A protein surface that mixes charged side chains, nonpolar groups and exposed loop backbone poses a chemical problem: a binder must cover it without stranding polar groups away from water. The site considered here, on human Toll-like receptor 5 (TLR5), was such a surface, and the binder was a nanobody. All structures and binding outcomes were computed, not measured.

Target sequence: YKYDAYLCFSSKDFTWVQNALLKHLDTQYSDQNRFNLCFEERDFVPGENRIANIQDAIWNSRKIVCLVSRHFLRDGWCLEAFSYAQGRCLSDLNSALIMVVVGSLSQYQLMKHQSIRGFVQKQQYLRWPEDLQDVGWFLHKLSQQI

Starting nanobody: EVQLVESGGGLVQPGGSLRLSCAASGFTFSHYWMGWFRQAPGQEREFVALISWDGGSTLYSDSAKGRFTISRDNAKNTVYLQMNSLKPEDTGVYFCAAVEEMYDLEQEYDYWGQGTQVTVSS

The two are predicted to dock like this:
């Protein structure tokens, strides 16, 4: 695989993703970090179809991490990417898609969205901690899954 | 065969200290998150402490913070719980647990030990 993980997130979450995840996980942010990550703002090919870029990122990445926030759920491209990644997970024997819930989203609110409903019903997701003291162990938990 | 064997429990006075050990065999210890749980009679098993597979991160219950320290030695396949300033409320059976993929503190863990009794009383 070209990448350890493709990070799928709404562009409205980019600043948060940069500070919370990329600075701690991505090798291009620090040579002490573990993973070669892919994300739209840096790694998509300018001038290519956005769907083609998303599909290439999903197939060239060992894992797909979807950062499910309220912005993610309101973005049709993010939901389409989630569904496409699920299709890959079924053909490649599974665990490739990692769902991370970000923000105050109840299970009831998540269940309203058909694209993610299977993961939500099985509680197959990580929840970003509300307590900053817990961020360190969350990053280790996420790193184990990648 | 996978085994988790706890030791170091016993009777101690309030304010005292104990160090629990859990010796692991039958799996690749350095790939596993290790945790300590406890169960008082008539109560559900509760989370005490957790340590990541490489020892780089720890998490404690509110009752354990500041008094208990979890650590691990991957060369010896052993996880420890140093318990200081013990209280009668800490009385119970302490279980070692292991899981390869960590999603949630309340998930099913892959392996459990038999437990070691800790009794804190005057």
């Amino acid at each position: 695989y070209k990448y350890d993980a493709y990070l799928c997130f709404s562009s409205k979450d980019f600043t948060w993703v940069q500070n919370a995840l990329l600075k701690h996980l991505d090798t291009q942010y620090s040579d002490q970090n573990r993973f070669n990550l892919c994300f739209e703002e840096r790694d998509f090919v300018p001038g290519e179809n956005r769907i083609a870029n998303i599909q290439d990122a999903i197939w060239n990445s060992r894992k797909i991490v979807c950062l499910v926030s309220r912005h993610f759920l309101r973005d049709g491209w993010c939901l389409e990417a989630f569904s496409y990644a699920q299709g890959r997970c079924l053909s490649d024997l599974n665990s490739a898609l990692i769902m991370v819930v970000v923000g105050s989203l109840s299970q009831y609110q998540l269940m309203k969205h058909q694209s993610i409903r299977g993961f939500v019903q099985k509680q197959q997701y990580l929840r970003w901690p509300e307590d900053l003291q817990d961020v360190g162990w969350f990053l280790h938990k996420l790193s184990q899954q990648i | 065969e996978v085994q988790l064997v706890e030791s170091g429990g016993g009777l101690v006075q309030p304010g005292g200290s104990l160090r629990l050990s859990c010796a692991a065999s039958g799996f690749t210890f350095s790939h596993y998150w290790m945790g300590w749980f406890r169960q008082a009679p008539g109560q559900e098993r509760e989370f005490v402490a957790l340590i990541s597979w490489d020892g780089g991160s720890t998490l404690y219950s509110d009752s354990a913070k500041g008094r208990f320290t979890i650590s691990r030695d991957n060369a010896k396949n052993t996880v420890y719980l140093q318990m200081n300033s013990l209280k009668p409320e800490d009385t119970g059976v302490y279980f070692c647990a292991a899981v390869e993929e960590m999603y949630d503190l309340e998930q099913e863990y892959d392996y459990w030990g038999q437990g070691t009794q800790v009794t804190v009383s005057s």

Residues were numbered sequentially along each chain, without an antibody numbering scheme. Each step edited the incumbent, the best design up to that point.

## Step 1: E101K

The first edit reversed the charge of E101, a residue in the binder's third binding loop (CDR3) with no stable target contact. The variant scored level with the starting design, which remained the incumbent. The nanobody adopted a different pose, in which the lysine only grazed target E41 and R42.

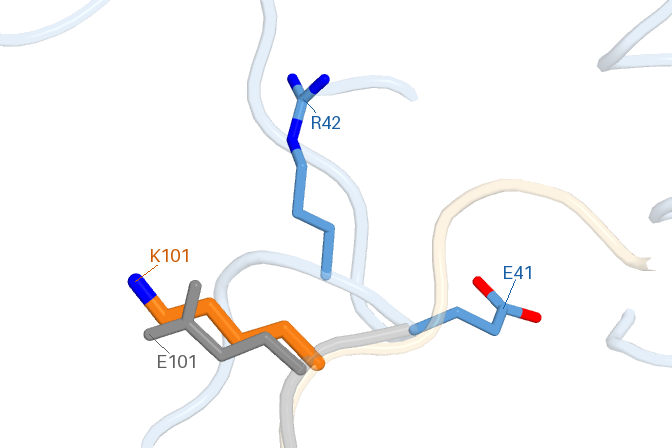
E101K near target E41 and R42, with the old binder overlaid on the new pose (old side chain gray, new orange, target residues blue). These views use one predicted model apiece and draw its polar contacts as dashes; only those that persist from model to model count as bonds in the text.

## Step 2: E101S

The same unengaged glutamate was shortened to serine. Predicted binding was essentially unchanged, and the edit was dropped. In a shifted pose, S101 lay against target W16 and binder S52 against target E130. Removing the negative charge was apparently not enough.

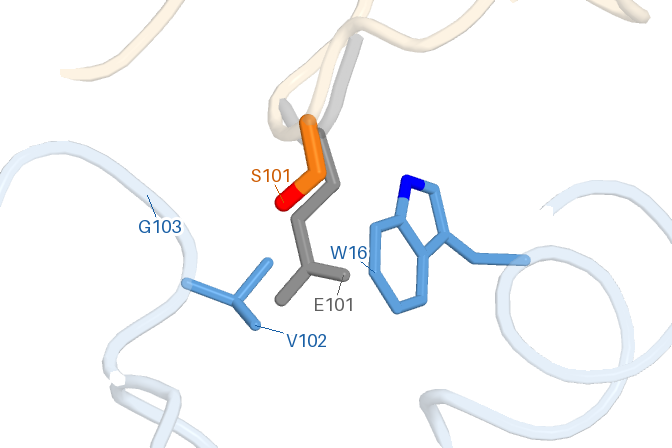
E101S with target W16, V102 and G103, the old binder overlaid on the new pose.

## Step 3: S57W

Binder S57, in CDR2, had no persistent contact and was replaced by tryptophan. This design scored far below the incumbent and was discarded. No reliable pose emerged, so contacts could not explain the loss, although the large indole may have lacked room.

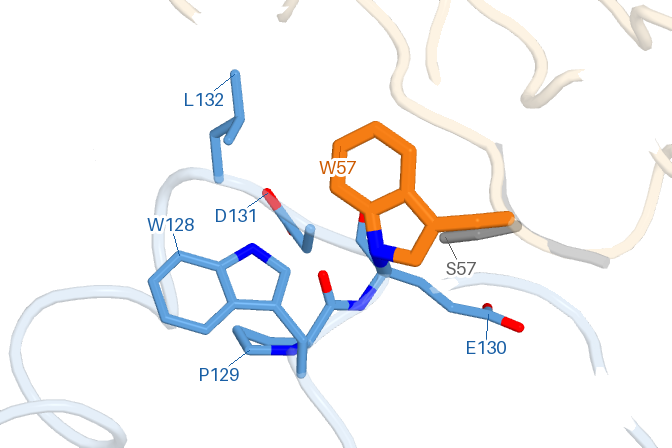
S57W with target W128 through L132, the old binder overlaid on the new pose.

## Step 4: E101Y

Binder E101, still without a steady partner, became tyrosine. The variant outperformed the incumbent in silico by a wide margin and replaced it.

The pose shifted, and Y101 hydrogen-bonded to target D13 while nestling against D13, W16, V102 and G103. Binder W53 also gained contact with target G103 and E130. Since neither lysine nor serine had helped, the gain probably came from an aromatic ring broad enough to cover this patch, with a hydroxyl suited to its polar edge.

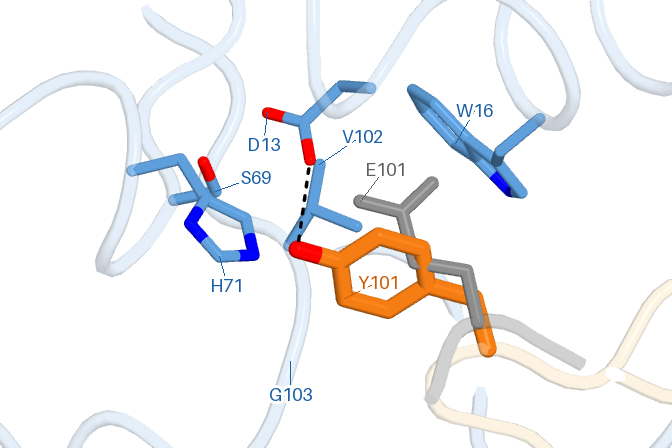
E101Y with target D13, W16, S69, H71, V102 and G103, the old binder overlaid on the new pose.

## Step 5: E100S

Serine replaced the neighboring CDR3 glutamate, which had hydrogen-bonded to target H71 but sat near the like charge of target D13. The design was predicted to bind far more weakly, and E100 stayed. No dependable pose was found. Whatever the glutamate contributed, perhaps through reach and charge, seemed to outweigh any repulsion.

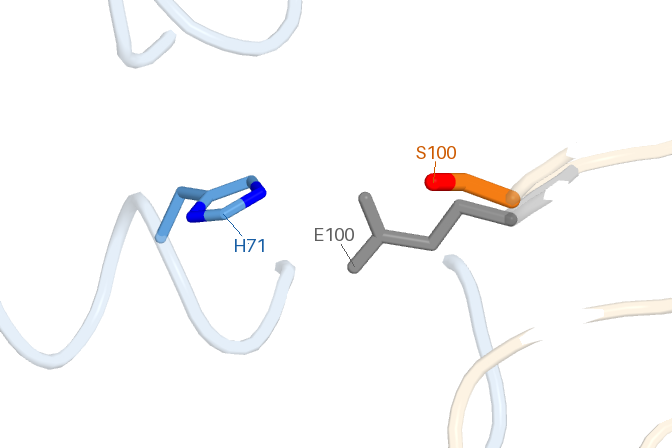
E100S beside target H71.

## Step 6: D54I

Binder D54, in CDR2, lay close to another acid, target E130, and was changed to isoleucine. The variant underperformed in silico and was set aside.

I54 scarcely reached E130, which lost its contact with binder W53 and its hydrogen bond from binder S57. Binder S52 gained contact with E130, and binder E100 formed a salt bridge with target R70. The edit removed a like charge, but a branched hydrocarbon was probably a poor neighbor for a carboxylate.

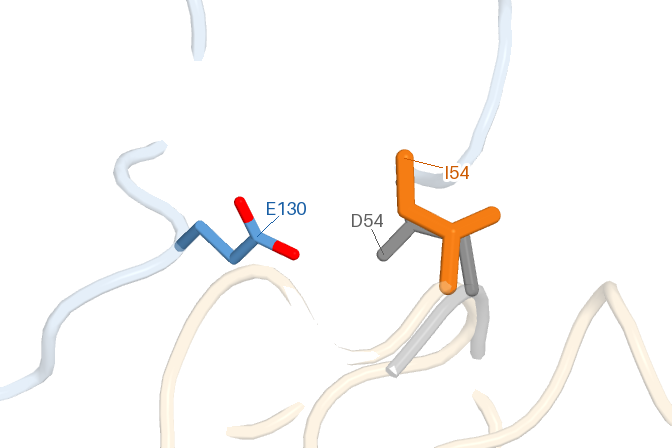
D54I beside target E130.

## Step 7: D54S

The same aspartate, still facing target E130, was next changed to serine. This version scored above the incumbent and was carried forward.

S54 hydrogen-bonded to E130 through both backbone and side chain. Binder S52 and S57 settled against that glutamate, and the S57 hydrogen bond moved to its backbone. In CDR3, E100 and Y101 lost their hydrogen bonds to target H71 and D13, respectively. The contrast with isoleucine suggested that removing the charge paid off when a small hydrogen-bond donor took its place.

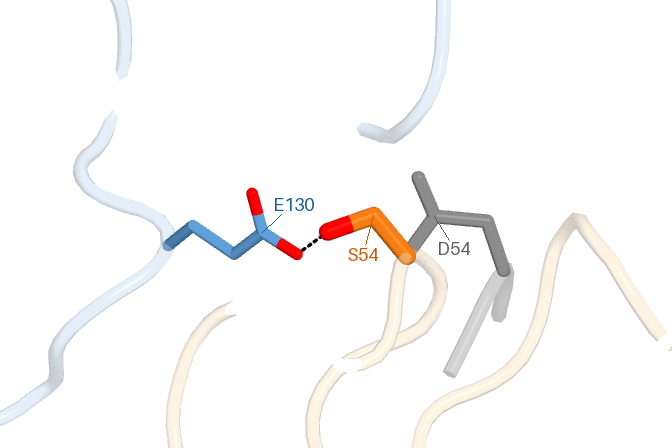
D54S beside target E130.

## Step 8: W33N

In CDR1, W33 rested against target E130 and L132 and was replaced by asparagine. The two designs scored about equally, so tryptophan stayed. N33 made no lasting contact, and binder S54 and S57 each lost a backbone-mediated hydrogen bond with E130. These losses did not explain the tie, though it suggested that the indole added little overall.

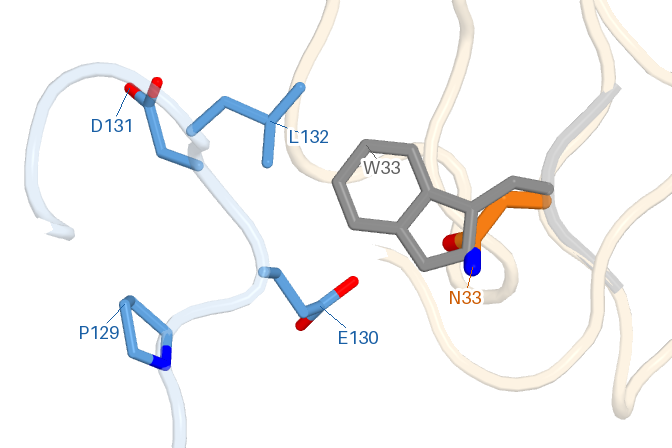
W33N with target P129, E130, D131 and L132.

## Step 9: L105V

The CDR3 residue L105, which leaned on target L132, was trimmed to valine. Predicted binding held steady, and the incumbent was retained. V105 only brushed L132, while binder Y101 gained a hydrogen bond to the backbone of target R70. Either the leucine contact mattered little or the new bond offset its weakening.

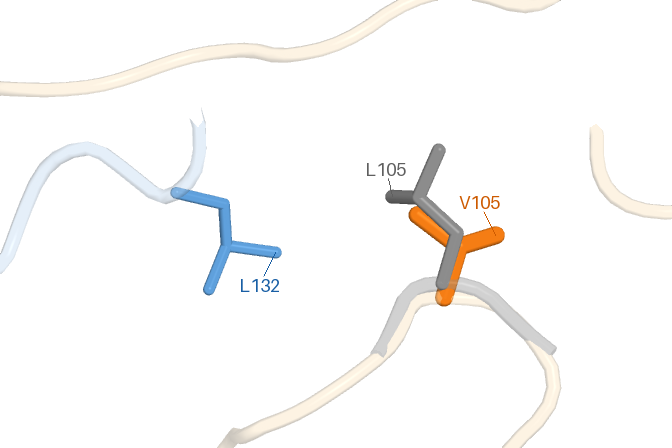
L105V beside target L132.

## Step 10: G56R

Binder G56, in CDR2, made only glancing contact with target E130 and became arginine. The result scored below the incumbent and was not kept.

Despite its opposite charge, R56 engaged E130 no more closely. Binder S57 lost contact with target D131, and binder M102 lost a backbone hydrogen bond to target W16. Glycine's small size or backbone freedom may have helped seat the loop.

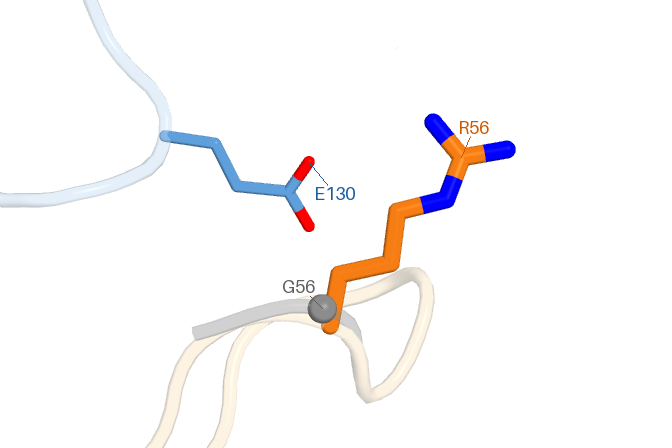
G56R beside target E130.

## Step 11: W33Y

Binder W33, lying against target E130 and L132, was this time exchanged for tyrosine. The variant was predicted to bind more tightly and became the incumbent.

Y33 kept the contact with E130 and added a hydrogen bond to its backbone, while binder S57 gave up both of those interactions. Binder Y101 gained a hydrogen bond to the backbone of target R70. Tyrosine probably combined reach with a well-placed donor in a way that neither tryptophan nor asparagine did.

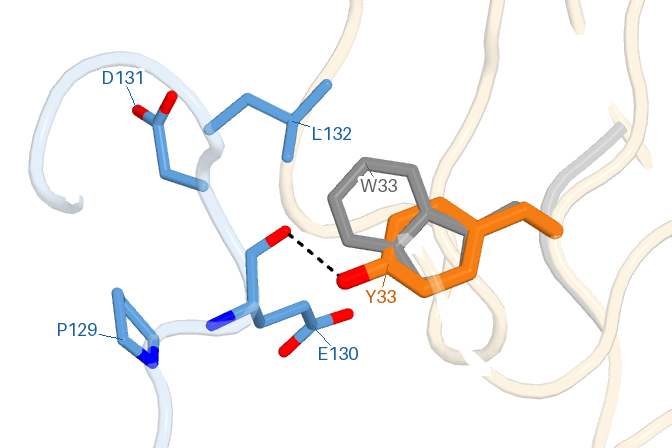
W33Y with target P129, E130, D131 and L132.

## Step 12: W53Y

Tyrosine also replaced W53 in CDR2, which covered target G103, S104 and E130. The design neither outperformed nor underperformed in silico, and W53 remained.

Y53 preserved those contacts and hydrogen-bonded to the G103 backbone. Binder S57 gained a hydrogen bond to target D131, but binder Y101 lost its bond to target R70. Either ring seemed able to cover this surface.

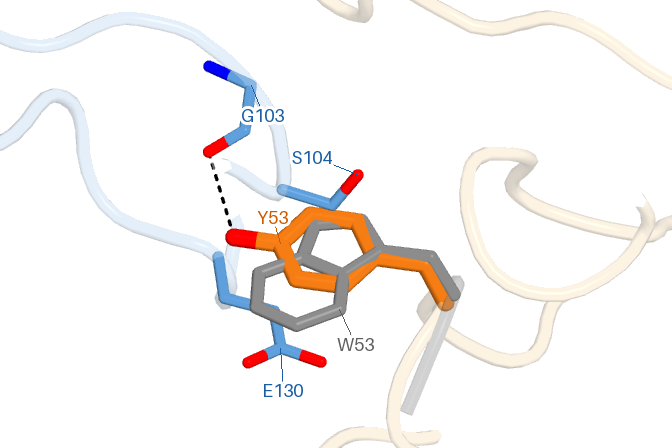
W53Y with target G103, S104 and E130.

## Step 13: S52H

Binder S52, in CDR2, touched and hydrogen-bonded to target E130 before it was enlarged to histidine. The variant was predicted to bind more weakly, so serine was kept.

H52 maintained both interactions, and binder S57 gained contact with E130 and a hydrogen bond to target D131. However, E130 lost its packing against binder Y33 and W53 and its backbone hydrogen bond from binder S54. The larger ring likely disturbed its neighbors' fit.

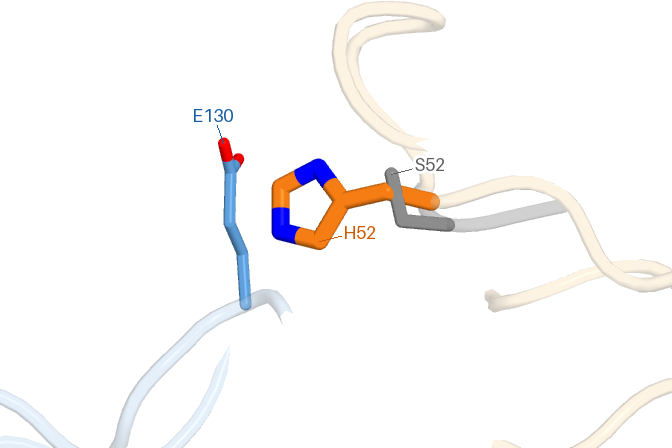
S52H beside target E130.

## Step 14: S54I

Isoleucine replaced binder S54, whose backbone and hydroxyl both hydrogen-bonded to target E130. The variant scored below the incumbent and was rejected. I54 made only marginal contact with E130, and a new backbone hydrogen bond from binder G56 to that glutamate apparently could not compensate. As in step 6, a nonpolar side chain seemed ill suited here.

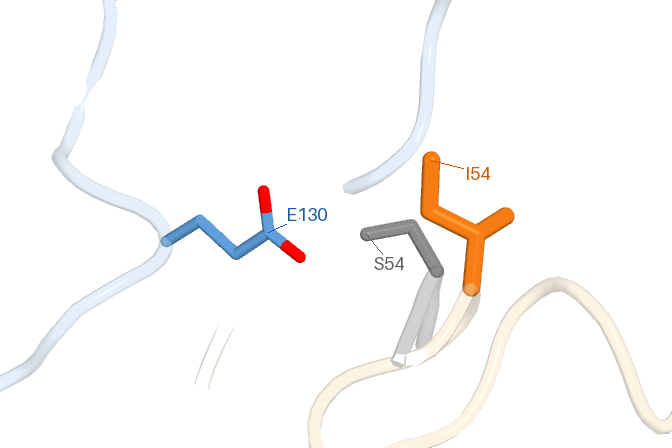
S54I beside target E130.

## The final design

The best design came from step 11 and carried E101Y, D54S and W33Y. It scored far above the start, and its interface was modelled with confidence.

Final nanobody: EVQLVESGGGLVQPGGSLRLSCAASGFTFSHYYMGWFRQAPGQEREFVALISWSGGSTLYSDSAKGRFTISRDNAKNTVYLQMNSLKPEDTGVYFCAAVEYMYDLEQEYDYWGQGTQVTVSS

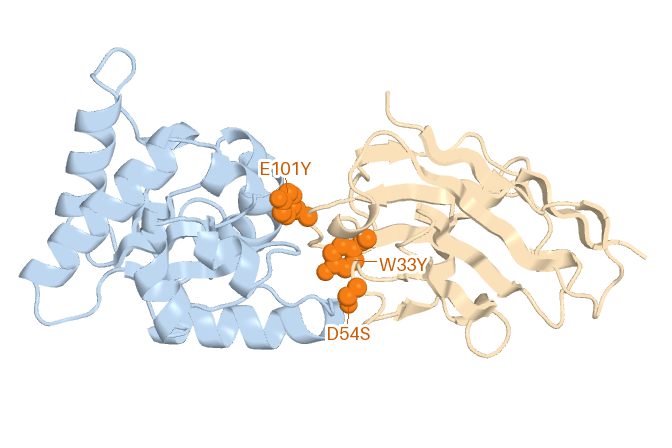
The final complex, with TLR5 pale blue, the nanobody pale orange and side chains that differ from the start as orange spheres.

In CDR3, the predictions favored tyrosine at 101, lying against target W16, S69, H71, V102 and G103, and glutamate at 100, which ended in a salt bridge with target R70. Binder M102 added backbone hydrogen bonds to target W16 and W128, and binder Y103 covered target W16, N19 and A20, although neither position was varied.

Around target E130, they favored uncharged hydrogen-bond donors on the binder: serines at 52 and 54, and tyrosine at 33. Position 53 accepted either aromatic residue tested, and 105 tolerated leucine or valine. The choices to avoid, by these predictions, were an acid or a branched hydrocarbon at 54, serine in place of glutamate at 100, and bulky side chains at 52, 56 or 57.